The target was a phosphate ABC transporter substrate-binding protein from Gammaproteobacteria, possibly a single domain of it, and the starting design was a 118-residue nanobody. All structures and binding effects described here were predicted by computer, not measured in a laboratory.

Target sequence: MSTISFSIAPDIAPQRLPGWYIFATWLSKQINTPITTTDFSSFEKQKQALLDGKIDFLYANPYDAGWLVREQKFIALAQPTSDVAEVTVVAKVGGAITAVVDIPKGVNVAAADNADLRMLGAILLEPANLTKDDFTFVDVSNHILAIKALLSGKADIAMIPTKIFNGLSKTIANDLNPLVSTQARDIESVAHCFVLSPQMAEFAEPIKQVLKEMKNLPNGQSILDDIGVTDWKILENKDEIAFMIDLIYALQV

Starting nanobody: QVQLQESGGGLVQAGGSLRLSCAGSGRMLENNKAAWFRQAPGKEREFVSSIQWEGGQTVYRDSVKGRFTIARDNAANAVYLQMNSLKPEDTAVYYCAAVILSDFRFYWGQGTQVTVSS

Here is the predicted structure of the unmutated complex.
């Protein structure tokens, strides 16, 4: 009897963990297969568990998804559909920061607590030689509050979806200086990704089918709300994330 | 626009060495990293190594650590890959790559063939 060992990336917000445990139990019933779930406090501990063969199924950060798919032959199953597919980094007009290369270490960054938004925004800071340890997120509950935190001086820059930035009134937009944006189509595939060990390949299509129908299945929408995901984009093959993987490898620290 | 041109590939016996070069336009330095990727026939393109232009920090895929060395020459706008102790499984087309985030694009060279005979 096969049991699937499941985990989620450590950059997923801790308050989402209960929803992810419910997801795993729910999925186990949908595919009629036992799923055990383990969370890890660090990427280093989770990577060691992956190398030890102790994780079969992972909701992976893009950096781990790249390595697992390209080097360990893991199967890419799905990514979240998201209103944050494109990100714009903004500063306040009239301040000291006028280009991404001018962003100093130690800045406060306003961004809603969405792992994909924050990860995409952090990638855009590469020209400033900033890593995740070089700045601090200011907690905000939505994208409009990120803009307010920037304009009030609680943050030095903000990361918001490009769709939100493009939809701002002229009055608000005139106070903002967009430093860099992910406007190219290729970036829209840079997100956390479900990946599955090749040893569990028989479960790839059942899991994809359940994810595809999730919002229409009993309790599916409630679980999506709990984990902060709108819906899933099912991946037919790894070529759909090839740009993400090449990008992550080229930019790795 | 960024243009990249690799050179230095060829045929070599197992245990041998090759040095690849990548000459690029001045815009390569606009973003802080350059990389080597490789692709064997019928296989996926895979990461080999990267180097940070500022600071010189390097990353290697595990299978090439200790055998390959990446280096840069910022003044010449060039990146190099020294490949020692070559194995038949290193046979591939090797590509130089740069990401220019202001363009939000990858730029790739044309590739150079490396063939390692046993």
């Amino acid at each position: 009897m096969s049991t699937i060992s499941f985990s989620i990336a450590p950059d997923i917000a801790p308050q989402r963990l209960p929803g992810w445990y419910i997801f795993a139990t729910w999925l186990s019933k949908q595919i009629n297969t036992p799923i055990t779930t383990t969370d890890f406090s660090s990427f280093e501990k989770q990577k060691q568990a992956l190398l030890d063969g102790k994780i079969d199924f992972l909701y992976a950060n893009p950096y781990d998804a790249g390595w697992l798919v390209r080097e360990q032959k893991f199967i890419a199953l799905a990514q979240p559909t998201s209103d944050v597919a494109e990100v714009t980094v903004v500063a306040k007009v009239g301040g000291a920061i006028t280009a991404v290369v001018d962003i100093p270490k130690g800045v406060n960054v306003a961004a809603a607590d969405n792992a994909d938004l924050r990860m995409l925004g952090a990638i855009l800071l590469e020209p400033a030689n900033l890593t995740k340890d070089d700045f601090t997120f200011v907690d905000v509950s939505n994208h409009i509050l990120a803009i307010k935190a920037l304009l009030s001086g609680k943050a030095d820059i903000a990361m918001i979806p490009t769709k939100i930035f493009n939809g701002l009134s002229k009055t608000i937009a005139n106070d903002l200086n967009p430093l860099v944006s992910t406007q190219a189509r290729d970036i829209e595939s840079v997100a956390h990704c479900f990946v599955l060990s090749p040893q569990m390949a028989e479960f790839a299509e059942p899991i994809k089918q359940v994810l595809k129908e999730m919002k229409n299945l009993p309790n599916g929408q409630s679980i999506l709300d709990d984990i902060g995901v709108t819906d899933w984009k099912i991946l037919e093959n790894k070529d759909e994330i090839a740009f993400m993987i090449d990008l992550i490898y080229a930019l790795q620290v | 626009q960024v243009q990249l041109q690799e050179s230095g590939g060829g045929l070599v016996q197992a245990g041998g060495s090759l040095r690849l070069s990548c000459a690029g336009s001045g815009r390569m330095l606009e973003n802080n990293k350059a990389a080597w990727f490789r692709q064997a026939p019928g296989k996926e393109r895979e990461f080999v190594s990267s180097i940070q232009w500022e600071g010189g920090q390097t990353v290697y895929r595990d299978s090439v650590k200790g055998r390959f060395t990446i280096a840069r020459d910022n003044a010449a706008n060039a990146v190099y890959l020294q490949m020692n102790s070559l194995k038949p499984e290193d046979t591939a087309v090797y590509y130089c790559a740069a990401v220019i985030l202001s363009d939000f694009r990858f730029y790739w060279g044309q590739g150079t063939q490396v063939t390692v005979s046993s």

Residues are numbered sequentially along each chain, not by an antibody scheme. The nanobody lay against the target's C-terminal helix, where its framework residues Phe37 and Trp108 met Asp246 and its Phe47 met Tyr249. Binder Glu44 formed salt bridges with target Arg70 and Lys238, and binder Arg45 with Asp246. CDR1 and CDR2 reached the end of the target chain, while CDR3 covered a largely nonpolar surface that included Leu124, Pro127, Phe243 and Leu247. Each round altered the best design so far, called the parent.

## Round 1: Asp103 to Arg

Binder Asp103, in CDR3, had no lasting contact with the target. Swapping it for Arg gave a large predicted loss, and the model could no longer place the nanobody reliably. The contacts do not explain this, though the charge reversal may have disturbed the loop.

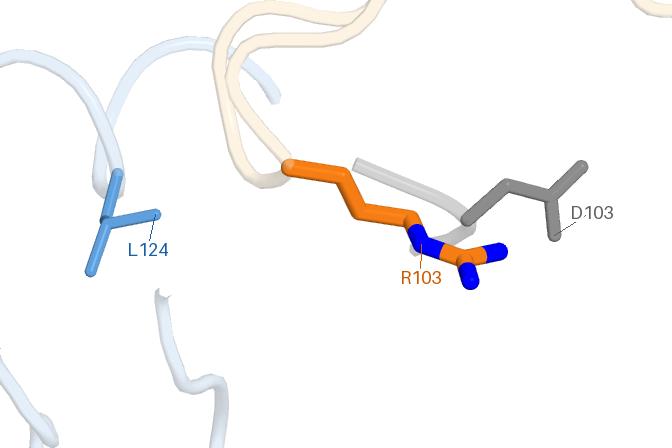
Asp103 to Arg, overlaid on the parent's pose near target Leu124, with the old side chain gray, the new one orange and target residues blue. Only one of the repeated predictions is pictured each time, with dashes for its possible hydrogen bonds; the description keeps to bonds found in a majority of the models.

## Round 2: Phe104 to Tyr

Phe104 of CDR3 rested against target Leu124, Thr182 and Ile187. Tyr in its place was computed to be strongly unfavorable, and the binding position became uncertain. Tyr adds only a hydroxyl, which probably lacked room or a hydrogen-bond partner in this mostly nonpolar site.

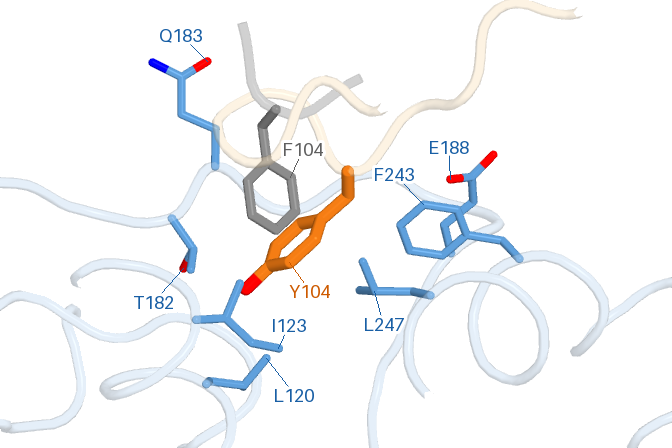
Phe104 to Tyr, with target residues including Leu120, Ile123, Thr182 and Phe243.

## Round 3: Lys33 to Leu

In CDR1, Lys33 hydrogen-bonded to the backbone of target Leu251 and Gln252 and also lay against Leu251. With Leu here, the nanobody was far less likely to bind, by the model. No dependable pose emerged. Leu can offer nonpolar contact but has no side-chain donor, suggesting that the hydrogen bonds mattered.

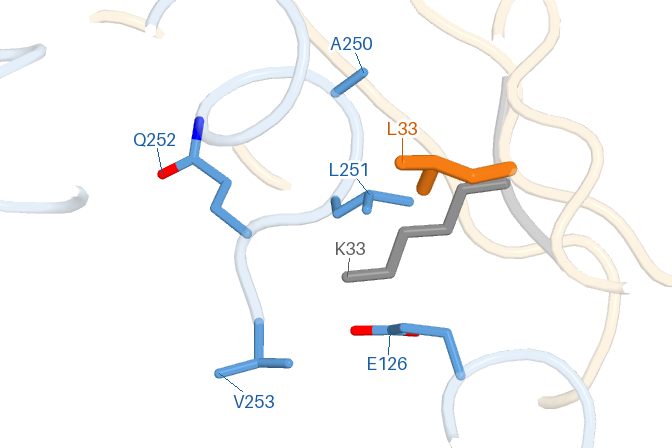
Lys33 to Leu, overlaid on the parent's pose beside target Leu251 and Gln252.

## Round 4: Lys33 to Ser

The same lysine, bonded to the backbone of target Leu251 and Gln252, was next swapped for Ser. This was predicted to weaken binding greatly, and the complex was poorly defined. Ser can donate a hydrogen bond, but it was probably too short to reach those carbonyls.

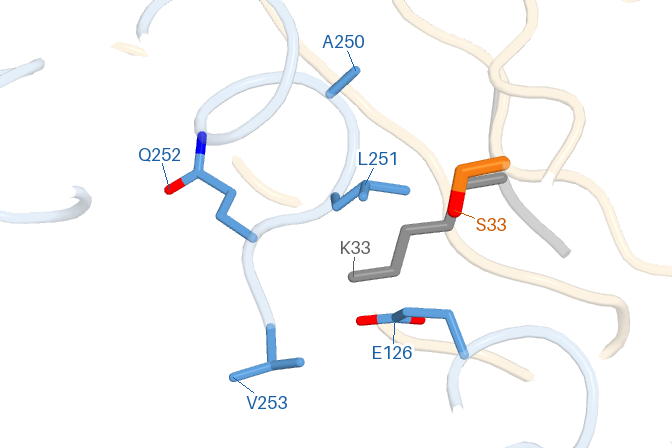
Lys33 to Ser, overlaid on the parent's pose near target Glu126, Leu251 and Gln252.

## Round 5: Phe106 to Thr

Phe106 of CDR3 covered Phe243, Asp246, Leu247 and Ala250 along the target's C-terminal helix. Thr brought a large predicted loss, with no trustworthy placement of the binder. A small, partly polar side chain likely left much of that helix face uncovered.

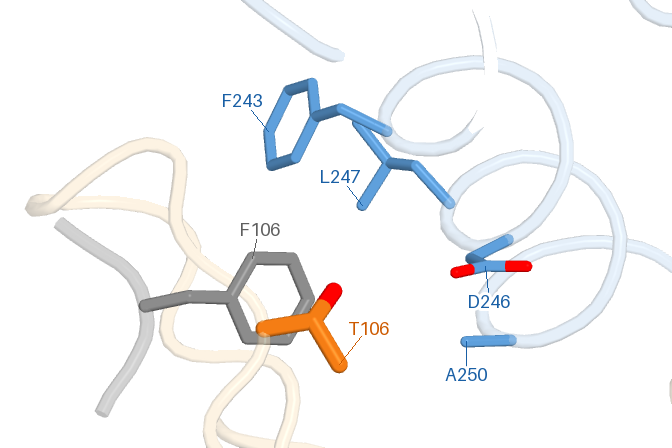
Phe106 to Thr, with target Phe243, Asp246, Leu247 and Ala250.

## Round 6: Ser102 to Arg and Asp103 to Arg

Neither of these CDR3 residues had touched the target consistently. Changing both to Arg was computed to be highly unfavorable and left the pose unresolved. Arg103 alone had done the same in round 1, so the result said little about position 102.

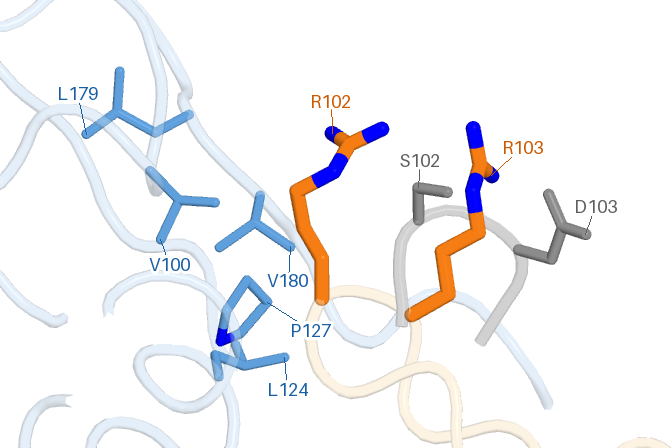
Ser102 to Arg and Asp103 to Arg, overlaid on the parent's pose near target Leu124, Pro127 and Val180.

## Round 7: Asn32 to Ser and Phe104 to Leu

Asn32 in CDR1 had no regular target contact, whereas Phe104 sat against target Leu124, Thr182 and Ile187. Together the swaps gave a predicted gain, and this design became the parent.

Ser32 also stayed clear of the target, and Leu104 met target Thr182 and Phe243. Binder Gln52 gained a hydrogen bond to Glu126, and the backbone of binder Ser102 bonded to that of target Gln183, while binder Phe106 lost touch with Ala250. A smaller nonpolar residue at 104 may have let CDR3 settle closer, but neither swap was tested alone, so the credit cannot be divided.

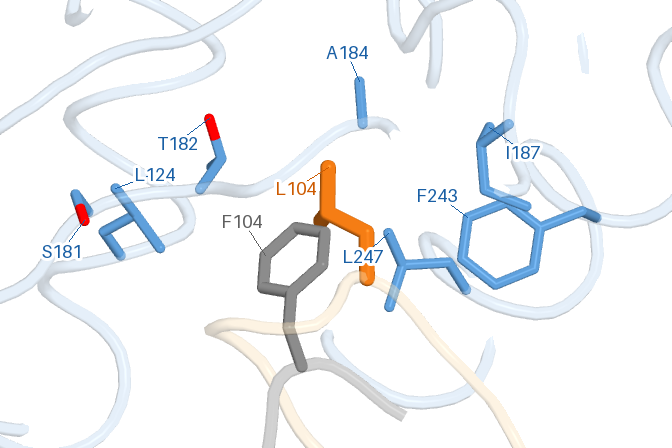
Phe104 to Leu, with target residues including Leu124, Thr182, Ile187 and Phe243.

## Round 8: Phe106 to Leu

In the new parent, Phe106 lay on target Phe243, Asp246 and Leu247. Leu was predicted to strengthen binding and was carried forward.

It kept the same partners. Binder Lys33 traded a hydrogen bond to the backbone of target Ala250 for one to Leu251, against which it also nestled, and binder Phe37 reached Tyr249. Contacts from binder Asn31 to Pro127 and from binder Phe47 to Ala250 disappeared. Unlike Thr, Leu apparently supplied enough nonpolar bulk, and its shape may have suited the helix better than a ring.

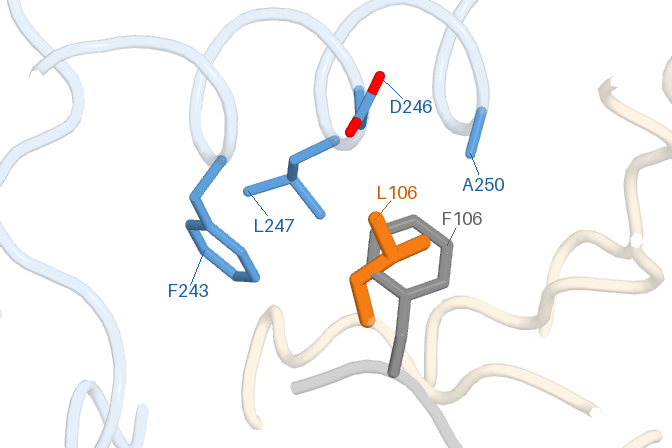
Phe106 to Leu, with target Phe243, Asp246, Leu247 and Ala250.

## Round 9: Lys33 to Leu and Ser102 to Ile

Binder Lys33 now formed a salt bridge with target Glu126 as well as bonding to and leaning on Leu251. Binder Ser102 only grazed target Leu124, Val180, Ser181 and Thr182. The double swap made binding far less likely, by the model, and yielded no reliable complex. Leu33 had been enough to do this in round 3, so Ile102 could not be judged.

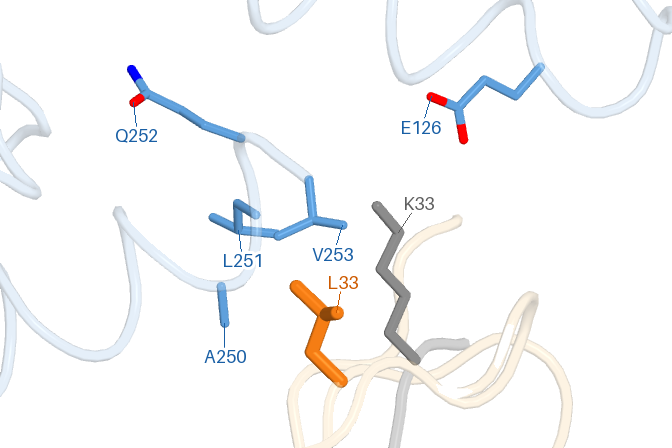
Lys33 to Leu, with target Glu126 and Ala250 through Val253.

## Round 10: Leu106 to Asp

Asp replaced the binder leucine that covered target Phe243, Asp246 and Leu247. The predicted loss was large, and the model found no convincing pose. A carboxylate here would probably be shielded from water by nonpolar neighbors and repelled by target Asp246.

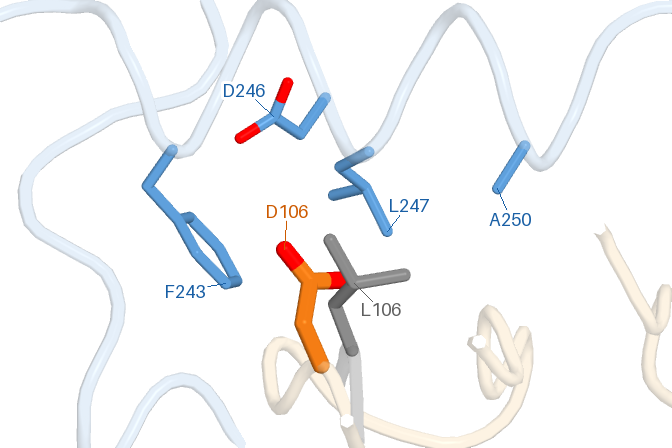
Leu106 to Asp, overlaid on the parent's pose beside target Phe243, Asp246 and Leu247.

## Round 11: Lys33 to Glu

This swap reversed the charge of the binder residue that engaged target Glu126 and Leu251. It was computed to be very unfavorable, with the nanobody's position left in doubt. Glu cannot donate to backbone carbonyls, and it likely faced repulsion from Glu126.

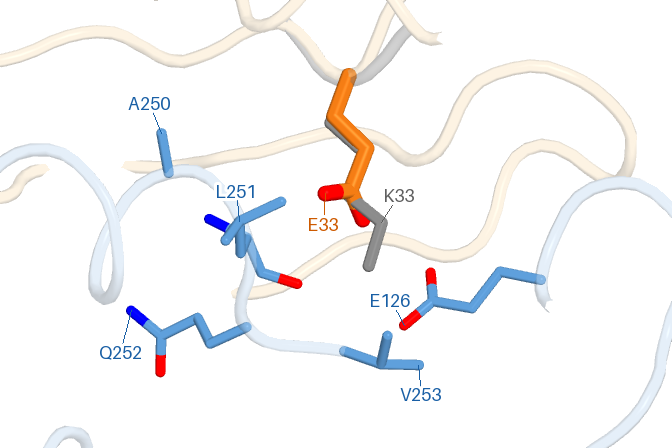
Lys33 to Glu, overlaid on the parent's pose near target Glu126, Leu251 and Gln252.

## Round 12: Leu104 to Arg

In this parent, binder Leu104 rested on target Thr182. Arg was predicted to weaken binding sharply, and no well-supported arrangement remained. Taken with the Tyr result, this suggested a site that accepts nonpolar side chains but not longer ones with polar tips.

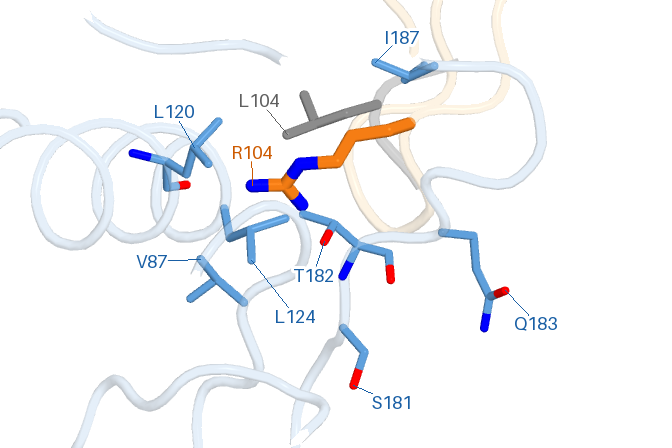
Leu104 to Arg, overlaid on the parent's pose among target residues including Leu120, Leu124, Thr182 and Ile187.

## Round 13: Leu106 to Lys

Binder Leu106, still on target Phe243, Asp246 and Leu247, was swapped for Lys. A large predicted loss followed, again without a dependable pose. Lys might in principle pair with Asp246, but since both charges fared badly, covering the nonpolar surface seemed to matter more.

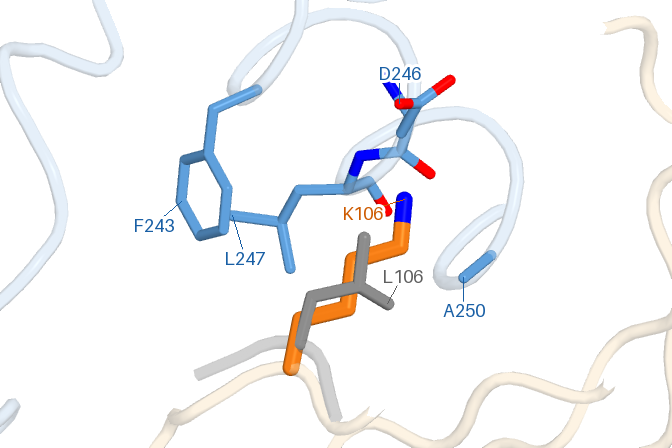
Leu106 to Lys, overlaid on the parent's pose beside target Phe243, Asp246 and Leu247.

## Round 14: Ser102 to Arg

Binder Ser102, which only brushed target Leu124 and Val180 through Thr182, was changed on its own to Arg. The swap was computed to be favorable, making this the new parent.

Arg102 formed a backbone-to-backbone hydrogen bond with target Gln183. Binder Glu44, Phe47 and Leu104 gained close contact with target Arg70, Ala250 and Leu120, respectively, while binder Lys33 lost its salt bridge to Glu126. Ser had made the same backbone bond in round 7, so any benefit of the Arg side chain was probably indirect. The result also pointed to Arg103 as the cause of the loss in round 6.

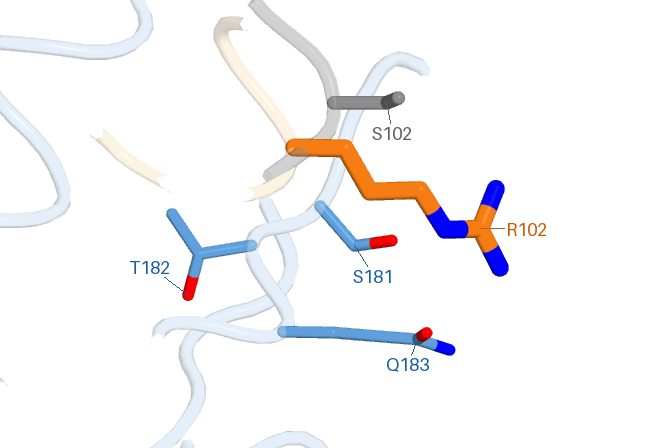
Ser102 to Arg, with the old binder overlaid on the new pose beside target Ser181, Thr182 and Gln183.

## Round 15: Glu54 to Asp

Glu54 in CDR2 had no persistent target contact. Shortening it to Asp made the nanobody less likely to bind, by the model, and the parent was kept.

Asp54 made no lasting contact either. Binder Lys33 regained its salt bridge to Glu126 but lost its bond to the Gln252 backbone. Binder Ala35 and Trp53 picked up target Ala250 and Pro127, while Phe47 and Leu104 let go of Ala250 and Leu120. The contacts do not show why a swap at 54 caused these shifts.

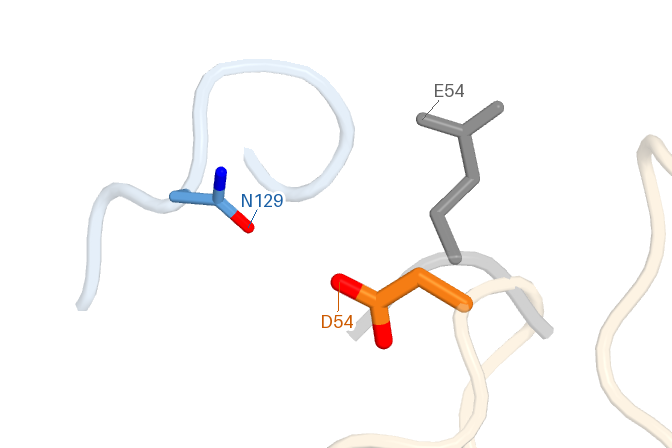
Glu54 to Asp, with the old binder overlaid on the new pose near target Asn129.

## Round 16: Lys33 to Tyr

Binder Lys33 lay against target Leu251 and bonded to the backbone of Leu251 and Gln252. Tyr produced a large predicted loss and was not kept.

The ring still touched Leu251, but those hydrogen bonds were gone. Binder Ser50 gained contact and a hydrogen bond with target Ala250, and binder Leu101 reached Leu251. However, binder Phe37 lost Tyr249, and binder Val99 lost Leu247 and Leu251. Contact with Leu251 apparently could not replace a flexible amine reaching the carbonyls at the helix end.

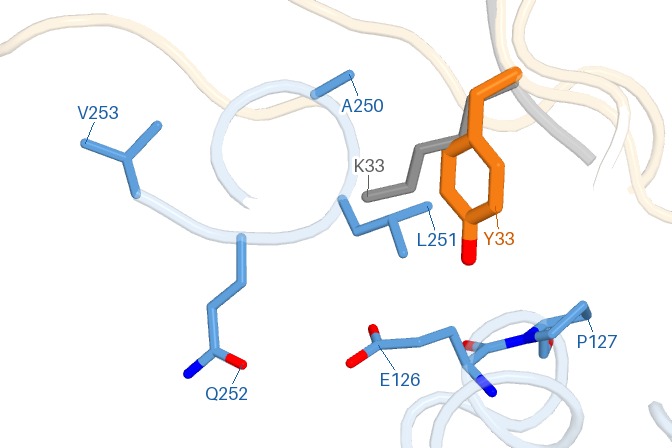
Lys33 to Tyr, with target Glu126, Pro127 and Ala250 through Val253.

## The resulting design

The best design came from round 14 and carried Asn32 to Ser, Ser102 to Arg, Phe104 to Leu and Phe106 to Leu. It was far more likely to bind than the start, by the model, and its interface was predicted with confidence.

Final nanobody: QVQLQESGGGLVQAGGSLRLSCAGSGRMLENSKAAWFRQAPGKEREFVSSIQWEGGQTVYRDSVKGRFTIARDNAANAVYLQMNSLKPEDTAVYYCAAVILRDLRLYWGQGTQVTVSS

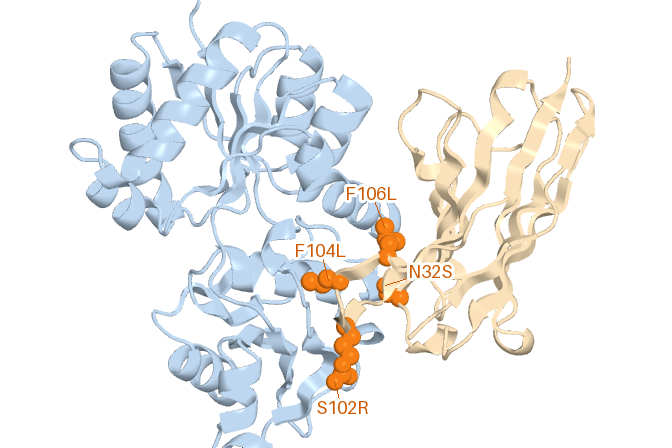
The whole final complex, with the target pale blue, the binder pale orange and side chains that differ from the start as orange spheres.

## What the target wants

The predictions favored Lys at binder position 33, bonding to the backbone of target Leu251 and Gln252. Leu, Ser, Glu and Tyr all fared much worse, whereas the lysine's salt bridge to Glu126 appeared dispensable.

They also favored medium-sized nonpolar side chains at binder positions 104 and 106, the former against target Leu120 and Thr182 and the latter against Asp246 and Leu247. Leu beat Phe at 106, though its advantage at 104 was seen only together with Ser32. Arg was preferred to Ser at 102, where the backbone paired with target Gln183.

The framework supplied much of the remaining interface and was never varied. Binder Phe37, Phe47 and Trp108 lay along the target's C-terminal helix, Glu44 paired with target Arg70 and Lys238, and Arg45 paired with Asp246. Binder Arg105 sat close to target Arg185, a possible repulsion that went untested.

The predictions argued against polar or charged side chains at 104 and 106, Arg at 103 and Asp at 54. The last two showed that even binder positions without lasting target contact could change the computed outcome.